The starting design is a nanobody (VHH) modelled against a bacterial phage tail protein, whose sequence here may cover just one domain.

Target: MAEPYIGEIRPFGYNFAPYGWAYCTGSTMEISQNQVLFAIIGNRFGGDGRQVFKLPDLQGRVPMGSGTGPGLTPRSIASTVGEEVVTIAFPFMPQHNHSVVIEAAGGKSGPVTGAVPTSQFLAAATFVAAGPPTLELLYSKTVPNGNALASNALSEVGGQENSGIPASHENRQPFLVINFCIALDGVFPYRPQ

Starting design: QVQLVESGGGSAQPGGSLRLSCAVSGSTSSILIVGWFRQAPGKQRELVARITLIDDRTNYADSVKGRFTISRDNGWNTVYLQSNSLKPEDSAVYYCNVIRPVGRSRDTPDYWGQGTQVTVSS

A model of the two together, with the target as the first chain:
Amino acid sequence: MAEPYIGEIRPFGYNFAPYGWAYCTGSTMEISQNQVLFAIIGNRFGGDGRQVFKLPDLQGRVPMGSGTGPGLTPRSIASTVGEEVVTIAFPFMPQHNHSVVIEAAGGKSGPVTGAVPTSQFLAAATFVAAGPPTLELLYSKTVPNGNALASNALSEVGGQENSGIPASHENRQPFLVINFCIALDGVFPYRPQ
Amino acid sequence: QVQLVESGGGSAQPGGSLRLSCAVSGSTSSILIVGWFRQAPGKQRELVARITLIDDRTNYADSVKGRFTISRDNGWNTVYLQSNSLKPEDSAVYYCNVIRPVGRSRDTPDYWGQGTQVTVSS
């Protein structure tokens, strides 16, 4: 039967930690009772380094190789990076707009029953009397002070209703949860010279 | 078995320096941790400094950080505690402690020296 190396981390399919193993849940360990493990991992995962140290915390985290891969960000052992959920802050929204479409040709329909039509477009106003049709002037160069379209002229989409708060979304790739444990007991890992 | 000999204790003036030595002999090839502890009269023994020999990682008590330095020589098993800017509250018996695994690593015996007295004048 092969003994583990002290400080070896393994995934297990069990719902318990085997004898001589502990869950990687950031547990606090007494140095006096785990001196060899402390010599190997130190307090790089936490603790004061005098009386206690912490185990790695892999709860809700994916392990990542340490070092610097070609073209990749350097990653040191024990560092943690990333967010479980994210929201889009205002500066990160893509630039966009909404168009108002107006028919350039002369109007051919009147209002239907005083309601705002859903299948008709604003168009140039026309006056028809005896003779050719004429266009009415519908625009002003003077900017109206304090006048605007109704606040509901454009419908709202997205976010949390009535709050102005952006909704958050899941930021993690698809995952399967299994238990990670670290060996408290076993063979000392020899350091090459 | 491991034998420990502390030396370098004695008297100092406030602001002075002492260099404590812990010479380790015997079965030394598997030593993992060497520590300096101190015990003032009526107090419990407290950690002063620790060095982990696999990578020379050091840890210090807050009361001595920046003033004391633990180190070792490259050849043989001597560990030093350079104690600078000494204060009267540093007066204590200083002990060397060695951790060497025997068999399964969980059951590691502690090895302690007889201690060396450090006295800083008030």

Residues are numbered sequentially along each chain, not by an antibody scheme. The binder's CDR1 lies against a helical stretch of the target, with Leu32 on target Val36, Ala39 and the loop residue Phe188, and Ile33 on target Gln35 and Ala39. In CDR2, binder Arg50 and Arg57 hydrogen-bond to the target's backbone, and Ile54 meets target Arg191. Framework Asp62 forms a salt bridge with the target's own Arg50. In CDR3, binder Ile99 rests on target Gln35, while Arg104 pairs with target Glu3 and Asp185.

Every structure and effect described here comes from computation, with no laboratory measurement behind it. Each design is compared with its parent, the best design so far.

## Design 1: L53I

Q: What does L53I, in the binder's CDR2, do?

A: The predicted effect is neutral, and the parent stays. Neither leucine nor its isomer keeps a steady contact with the target here. Elsewhere, binder Arg104 gains packing against target Glu3, to no evident benefit.

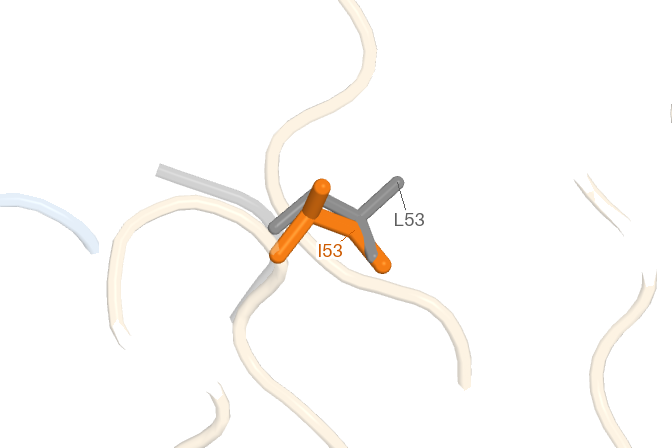
L53I, with the old side chain gray and the new one orange; target residues, blue in close-ups, are too distant to appear here. Dashes in these pictures mark polar contacts in a single prediction; the description keeps to bonds found in a majority of the models.

## Design 2: L32N and D110L

Q: How does the binder fare with L32N in CDR1 and D110L in CDR3?

A: The pair has a negative predicted effect and is dropped. Binder Leu32 sits against target Val36, Ala39 and Phe188, whereas Asp110 only grazes target Gln35. The new design cannot be placed reliably on the target. A polar amide may suit the nonpolar patch poorly, but the two substitutions cannot be judged separately.

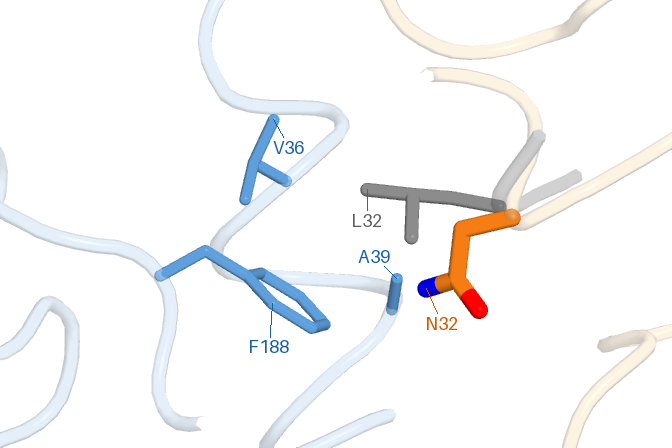
L32N laid onto the parent's pose, with target Val36, Ala39 and Phe188.

## Design 3: I99N

Q: What follows from I99N in CDR3?

A: The predicted effect is negative, so isoleucine stays. In the parent it lies against target Gln35; with asparagine, no dependable complex emerges. Although glutamine has a polar tip, this contact may rely on nonpolar packing along its side chain.

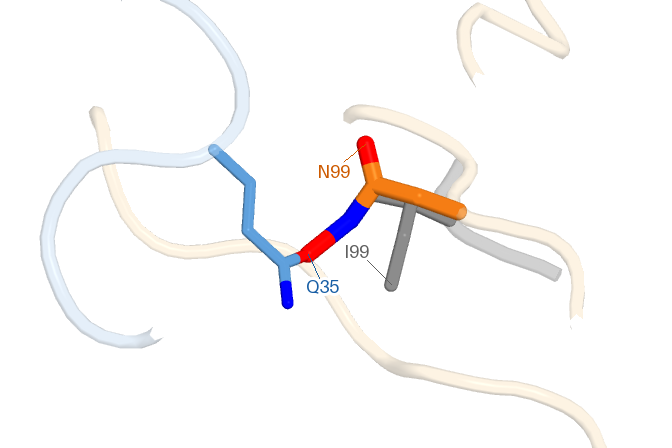
I99N beside target Gln35.

## Design 4: L32G

Q: What happens when L32G removes a CDR1 side chain?

A: Its predicted effect is negative, and the parent stands. Glycine has nothing to replace leucine's contact with target Val36, Ala39 and Phe188, and the binder's placement becomes uncertain. Lost packing is a likely cause, perhaps along with a looser loop.

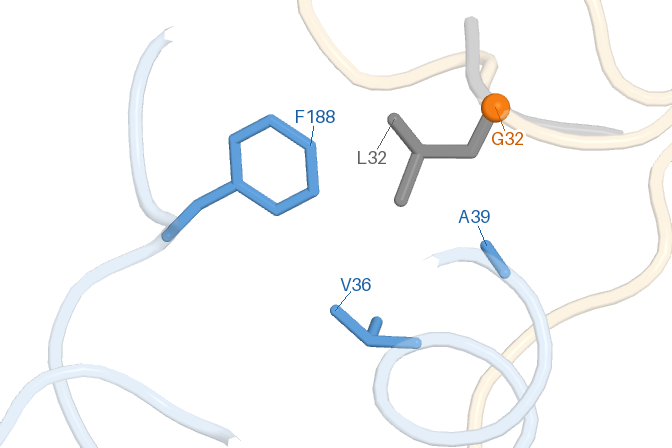
L32G superimposed on the parent's pose, with target Val36, Ala39 and Phe188.

## Design 5: P109D

Q: What does P109D, in CDR3, do?

A: The predicted effect is positive, and this design becomes the parent. Neither proline nor aspartate holds a steady target contact, so direct contacts do not explain it. Elsewhere, binder Asp55 gains a salt bridge with target Arg44 and binder Thr108 a hydrogen bond to target Gln35, while binder Ser105 loses its packing on target Val36. Removing proline's backbone constraint may let the loop settle differently.

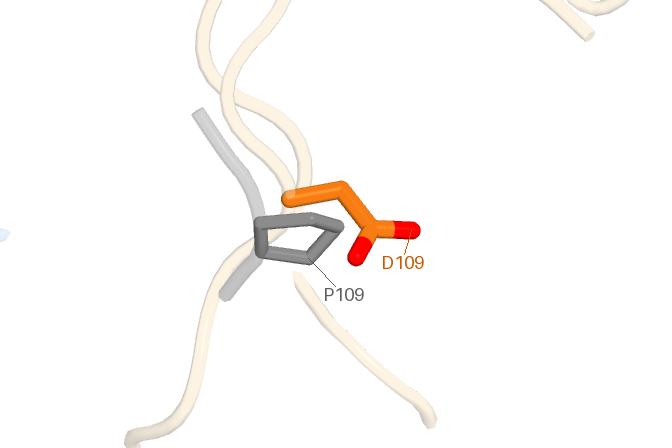
P109D, with no target residue near enough to draw.

## Design 6: R50Y

Q: How does the binder respond to R50Y in CDR2?

A: The predicted effect is strongly negative, and arginine stays. Binder Arg50 lies against target Ile31 and Phe38 and hydrogen-bonds to the backbone of target Gly49 and Arg50. Tyrosine yields no trustworthy pose, plausibly because a rigid ring cannot reproduce arginine's reach and hydrogen bonding.

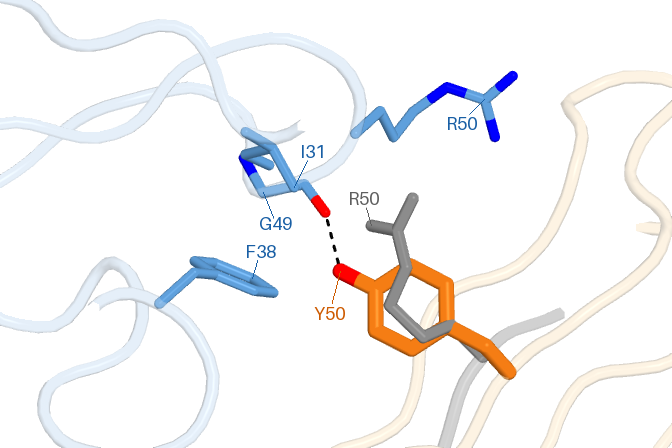
Binder R50Y with target Ile31, Phe38, Gly49 and Arg50.

## Design 7: R106K

Q: What comes of R106K in CDR3?

A: The prediction is essentially unchanged, and the parent is kept. Arginine hydrogen-bonds to target Asn34 and leans on target Asp185. Lysine loses the Asn34 bond but stays against Asp185 and adds a backbone hydrogen bond with it, apparently an even trade.

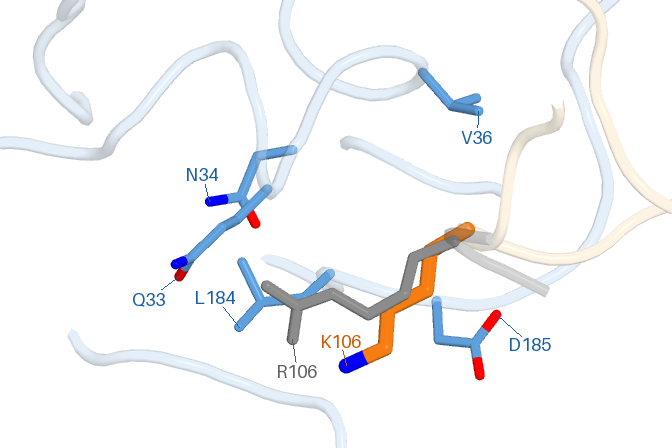
R106K near target Asn34, Leu184 and Asp185.

## Design 8: L32K

Q: What does L32K do in CDR1?

A: It has a strongly negative predicted effect and is discarded. Leucine's fit against target Val36, Ala39 and Phe188 gives way to an unresolved binding mode. Lysine has a long carbon chain, but its charge is probably costly to bury in this patch.

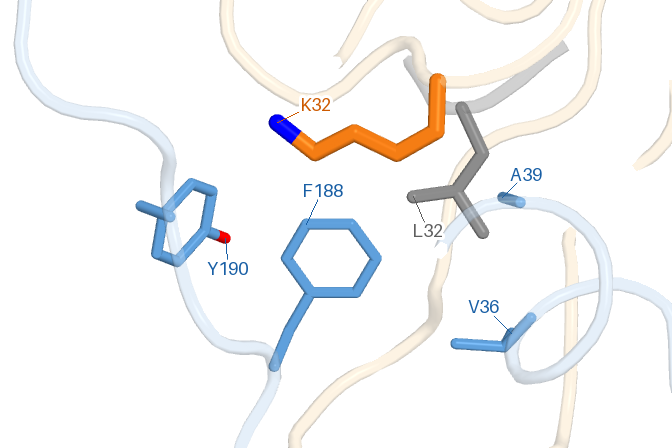
L32K with target Val36, Ala39, Phe188 and Tyr190.

## Design 9: I33W

Q: How does I33W, at the next CDR1 position, fare?

A: The predicted effect is negative, so Ile33 remains. It touches target Ala39 in the parent, while the tryptophan design finds no reliable position. The indole ring may be too bulky so close to the helix.

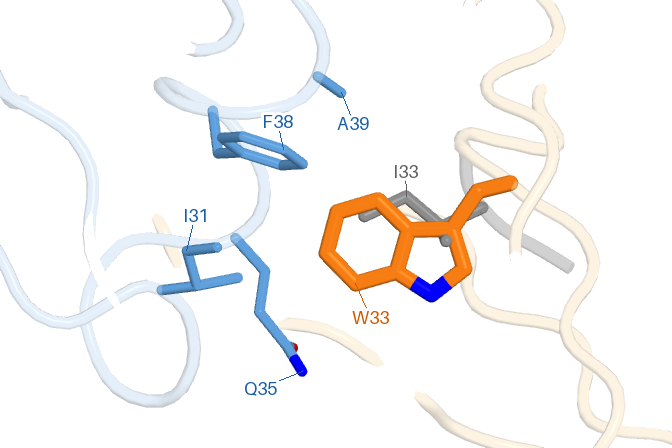
I33W with target Ile31, Gln35, Phe38 and Ala39.

## Design 10: R57T and I99P

Q: What results from combining R57T in CDR2 with I99P in CDR3?

A: Together their predicted effect is strongly negative, and neither is kept. In the parent, binder Arg57 hydrogen-bonds to the backbone of target Phe38 and Ala39, close to the like-charged target Arg44, and binder Ile99 meets target Gln35. The new complex is too uncertain to read. Proline could distort the backbone and threonine could forfeit those bonds, but neither is tested alone.

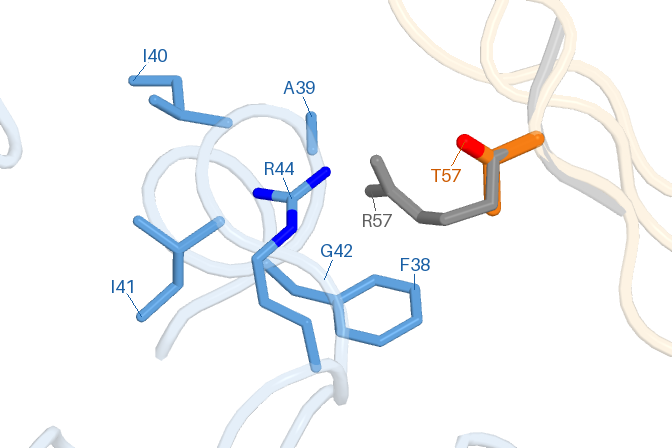
R57T laid onto the parent's pose, near target Phe38, Ala39 and Arg44.

## Design 11: R50K

Q: What happens with R50K in the binder's CDR2?

A: Strongly negative is the predicted effect, and the parent stays. Arginine's packing on target Ile31 and Phe38 and its bonds to the backbone of target Gly49 and Arg50 have no clear counterpart, since the lysine design cannot be confidently placed. Positive charge alone seems insufficient, which points to arginine's flat, hydrogen-bonding guanidinium group.

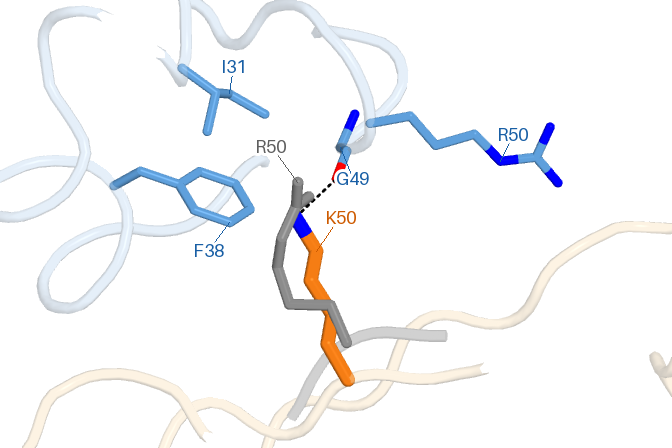
Binder R50K with target Ile31, Phe38, Gly49 and Arg50.

## Design 12: S105I

Q: What does S105I do in CDR3?

A: The predicted effect is negative, and serine is retained. Serine only brushes target Ile6, Val36, Asp185 and Gly186, whereas isoleucine presses against target Ile6, Gly186, Val187 and Phe188. However, binder Arg57 loses its hydrogen bonds to the backbone of target Phe38 and Ala39. The larger side chain may gain local packing by shifting the binder at a cost elsewhere.

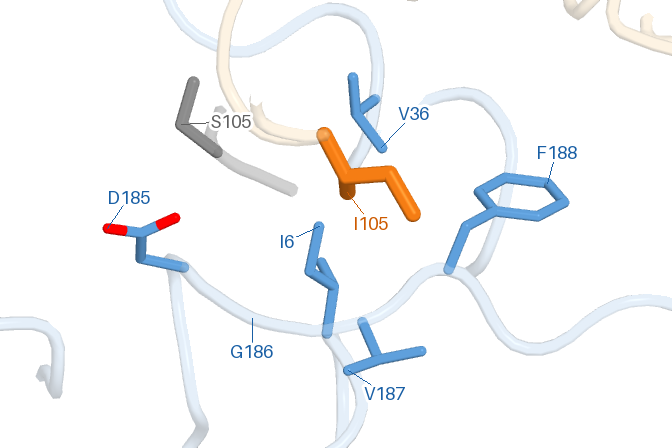
S105I among target Ile6, Gly186, Val187 and Phe188.

## Design 13: P101L

Q: How does P101L, also in CDR3, turn out?

A: With a positive predicted effect, it becomes the parent. Proline makes no lasting target contact, but leucine reaches target Val36 and Phe188, probably extending the hydrophobic cluster around binder Leu32. Binder Ser105 also gains a hydrogen bond to target Asp185, while binder Arg57 loses its bond to the backbone of target Phe38.

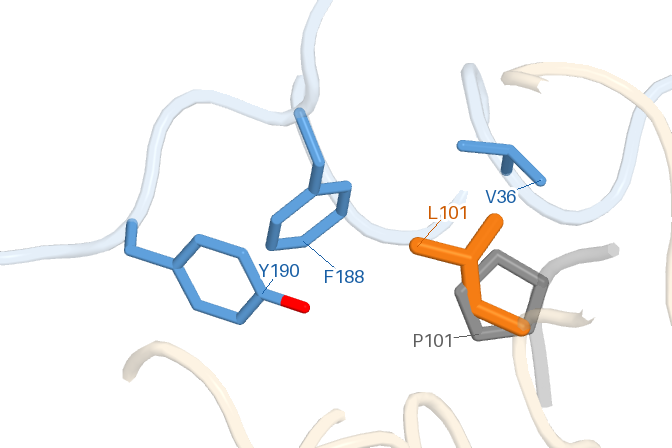
P101L with target Val36, Phe188 and Tyr190.

## Design 14: L53I and R57I

Q: What do L53I and R57I do together in CDR2?

A: Their predicted effect is positive, and both are carried forward. Binder position 53 still lacks a steady contact. Binder Arg57 bonds to the backbone of target Ala39 and Ile40 but sits near the positive target Arg44; Ile57 rests on target Gly42 instead. Binder Thr52 gains packing on target Phe38, and binder Asp55 a salt bridge with target Arg191. Since L53I alone is neutral in an earlier parent, R57I is the likelier contributor, perhaps by replacing charge repulsion with packing.

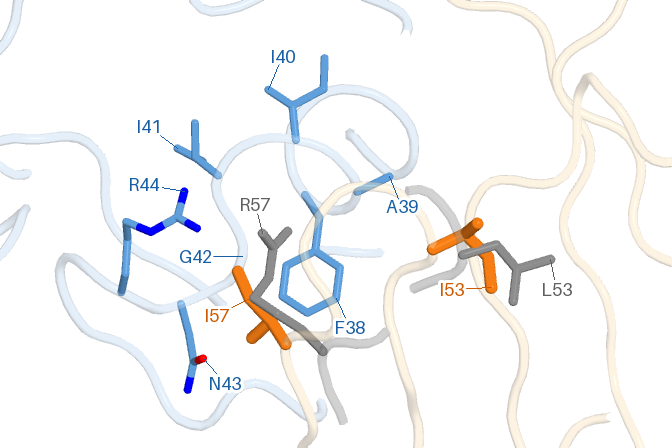
R57I and L53I, with target residues including Ala39, Ile40, Gly42 and Arg44.

## Design 15: L32H

Q: What is the effect of L32H in CDR1?

A: It is predicted to be strongly negative, so leucine stays on target Val36, Ala39 and Phe188. Histidine leaves the binder without a convincing pose. Its polar ring probably matches this patch poorly, in keeping with the asparagine, glycine and lysine designs, which all give up a hydrophobic side chain.

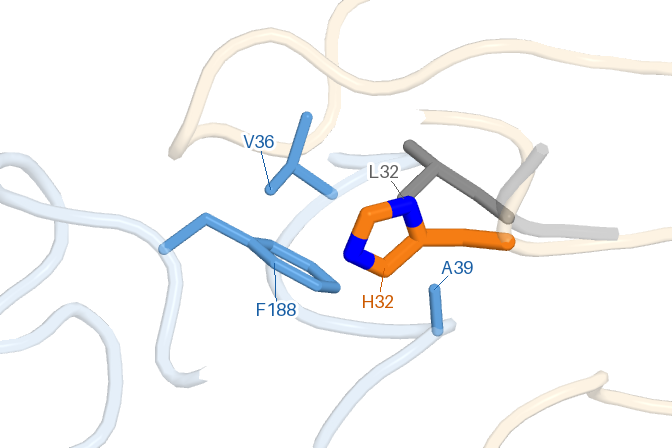
L32H overlaid on the parent's pose, with target Val36, Ala39 and Phe188.

## Design 16: I99L

Q: How does I99L fare in CDR3?

A: The predicted effect is neutral, and the parent is unchanged. Leucine lies against target Gln35 as isoleucine does, suggesting that either aliphatic shape serves. Binder Ile54 gains contact with target Ile40, while binder Thr52 loses target Phe38 and binder Arg50 loses its bond to the backbone of target Arg50.

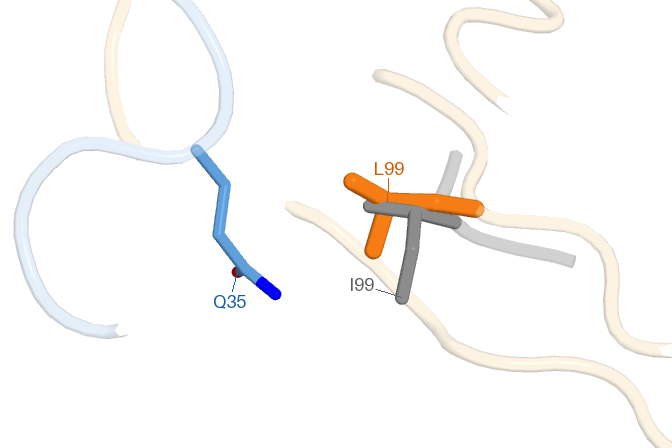
I99L beside target Gln35.

## Design 17: S29N and R50E

Q: What happens with S29N in CDR1 and R50E in CDR2?

A: The pair's predicted effect is strongly negative, and it is dropped. Binder Ser29 only skims target Tyr190, whereas binder Arg50 engages target Phe38 and the backbone of target Gly49 and Arg50. No reliable arrangement emerges afterwards. Glutamate cannot donate arginine's hydrogen bonds, and the other position 50 designs make R50E the main suspect, though S29N is not ruled out.

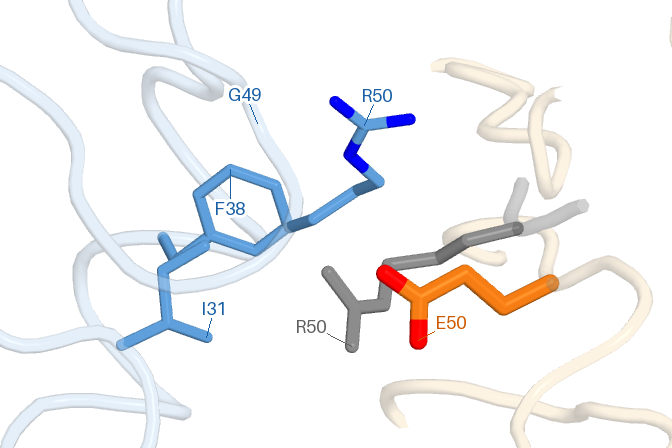
Binder R50E with target Ile31, Phe38, Gly49 and Arg50.

## Design 18: D55I

Q: What does D55I do in CDR2?

A: Its predicted effect is about neutral, so aspartate stays. Salt bridges with target Arg44 and Arg191 give way to packing on target Ile40 and Ile41. Binder Ile57 loses contact with target Gly42, and binder Lys65 no longer sits near the like-charged target Arg50. The gains and losses appear to cancel.

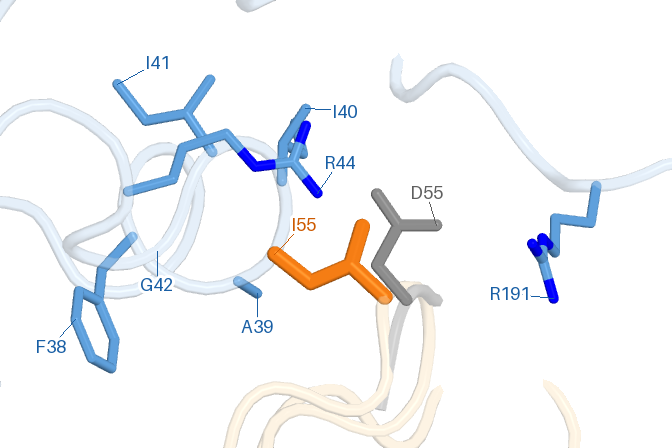
D55I near target Ile40, Ile41, Arg44 and Arg191.

## What this target wants

The best design overall is design 14: QVQLVESGGGSAQPGGSLRLSCAVSGSTSSILIVGWFRQAPGKQRELVARITIIDDITNYADSVKGRFTISRDNGWNTVYLQSNSLKPEDSAVYYCNVIRLVGRSRDTDDYWGQGTQVTVSS

It carries L53I, R57I, P101L and P109D. Their combined predicted effect relative to the start is strongly positive, and the modelled interface is moderately confident.

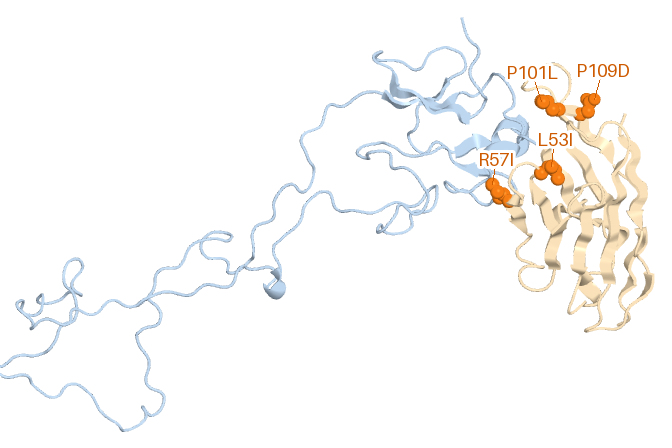
The final complex, with the target pale blue, the binder pale orange and side chains that differ from the start as orange spheres.

The predictions favor aliphatic side chains over target Val36, Ala39 and Phe188, supplied by leucines at binder positions 32 and 101. They also favor arginine specifically at binder position 50, where it lies on target Phe38 and hydrogen-bonds to a target loop's backbone.

Around these, the predictions prefer isoleucine at binder position 33, isoleucine or leucine at 99, and probably isoleucine over arginine at 57, near target Arg44. Aspartate is preferred to proline at 109, apparently indirectly. Binder positions 53, 55 and 106 tolerate the alternatives tried.

The changes to avoid in the binder, on these predictions, are glycine or a polar or charged residue at 32, replacing Arg50 even with lysine, tryptophan at 33, asparagine and possibly proline at 99, and isoleucine at 105, where added packing comes with lost hydrogen bonds elsewhere.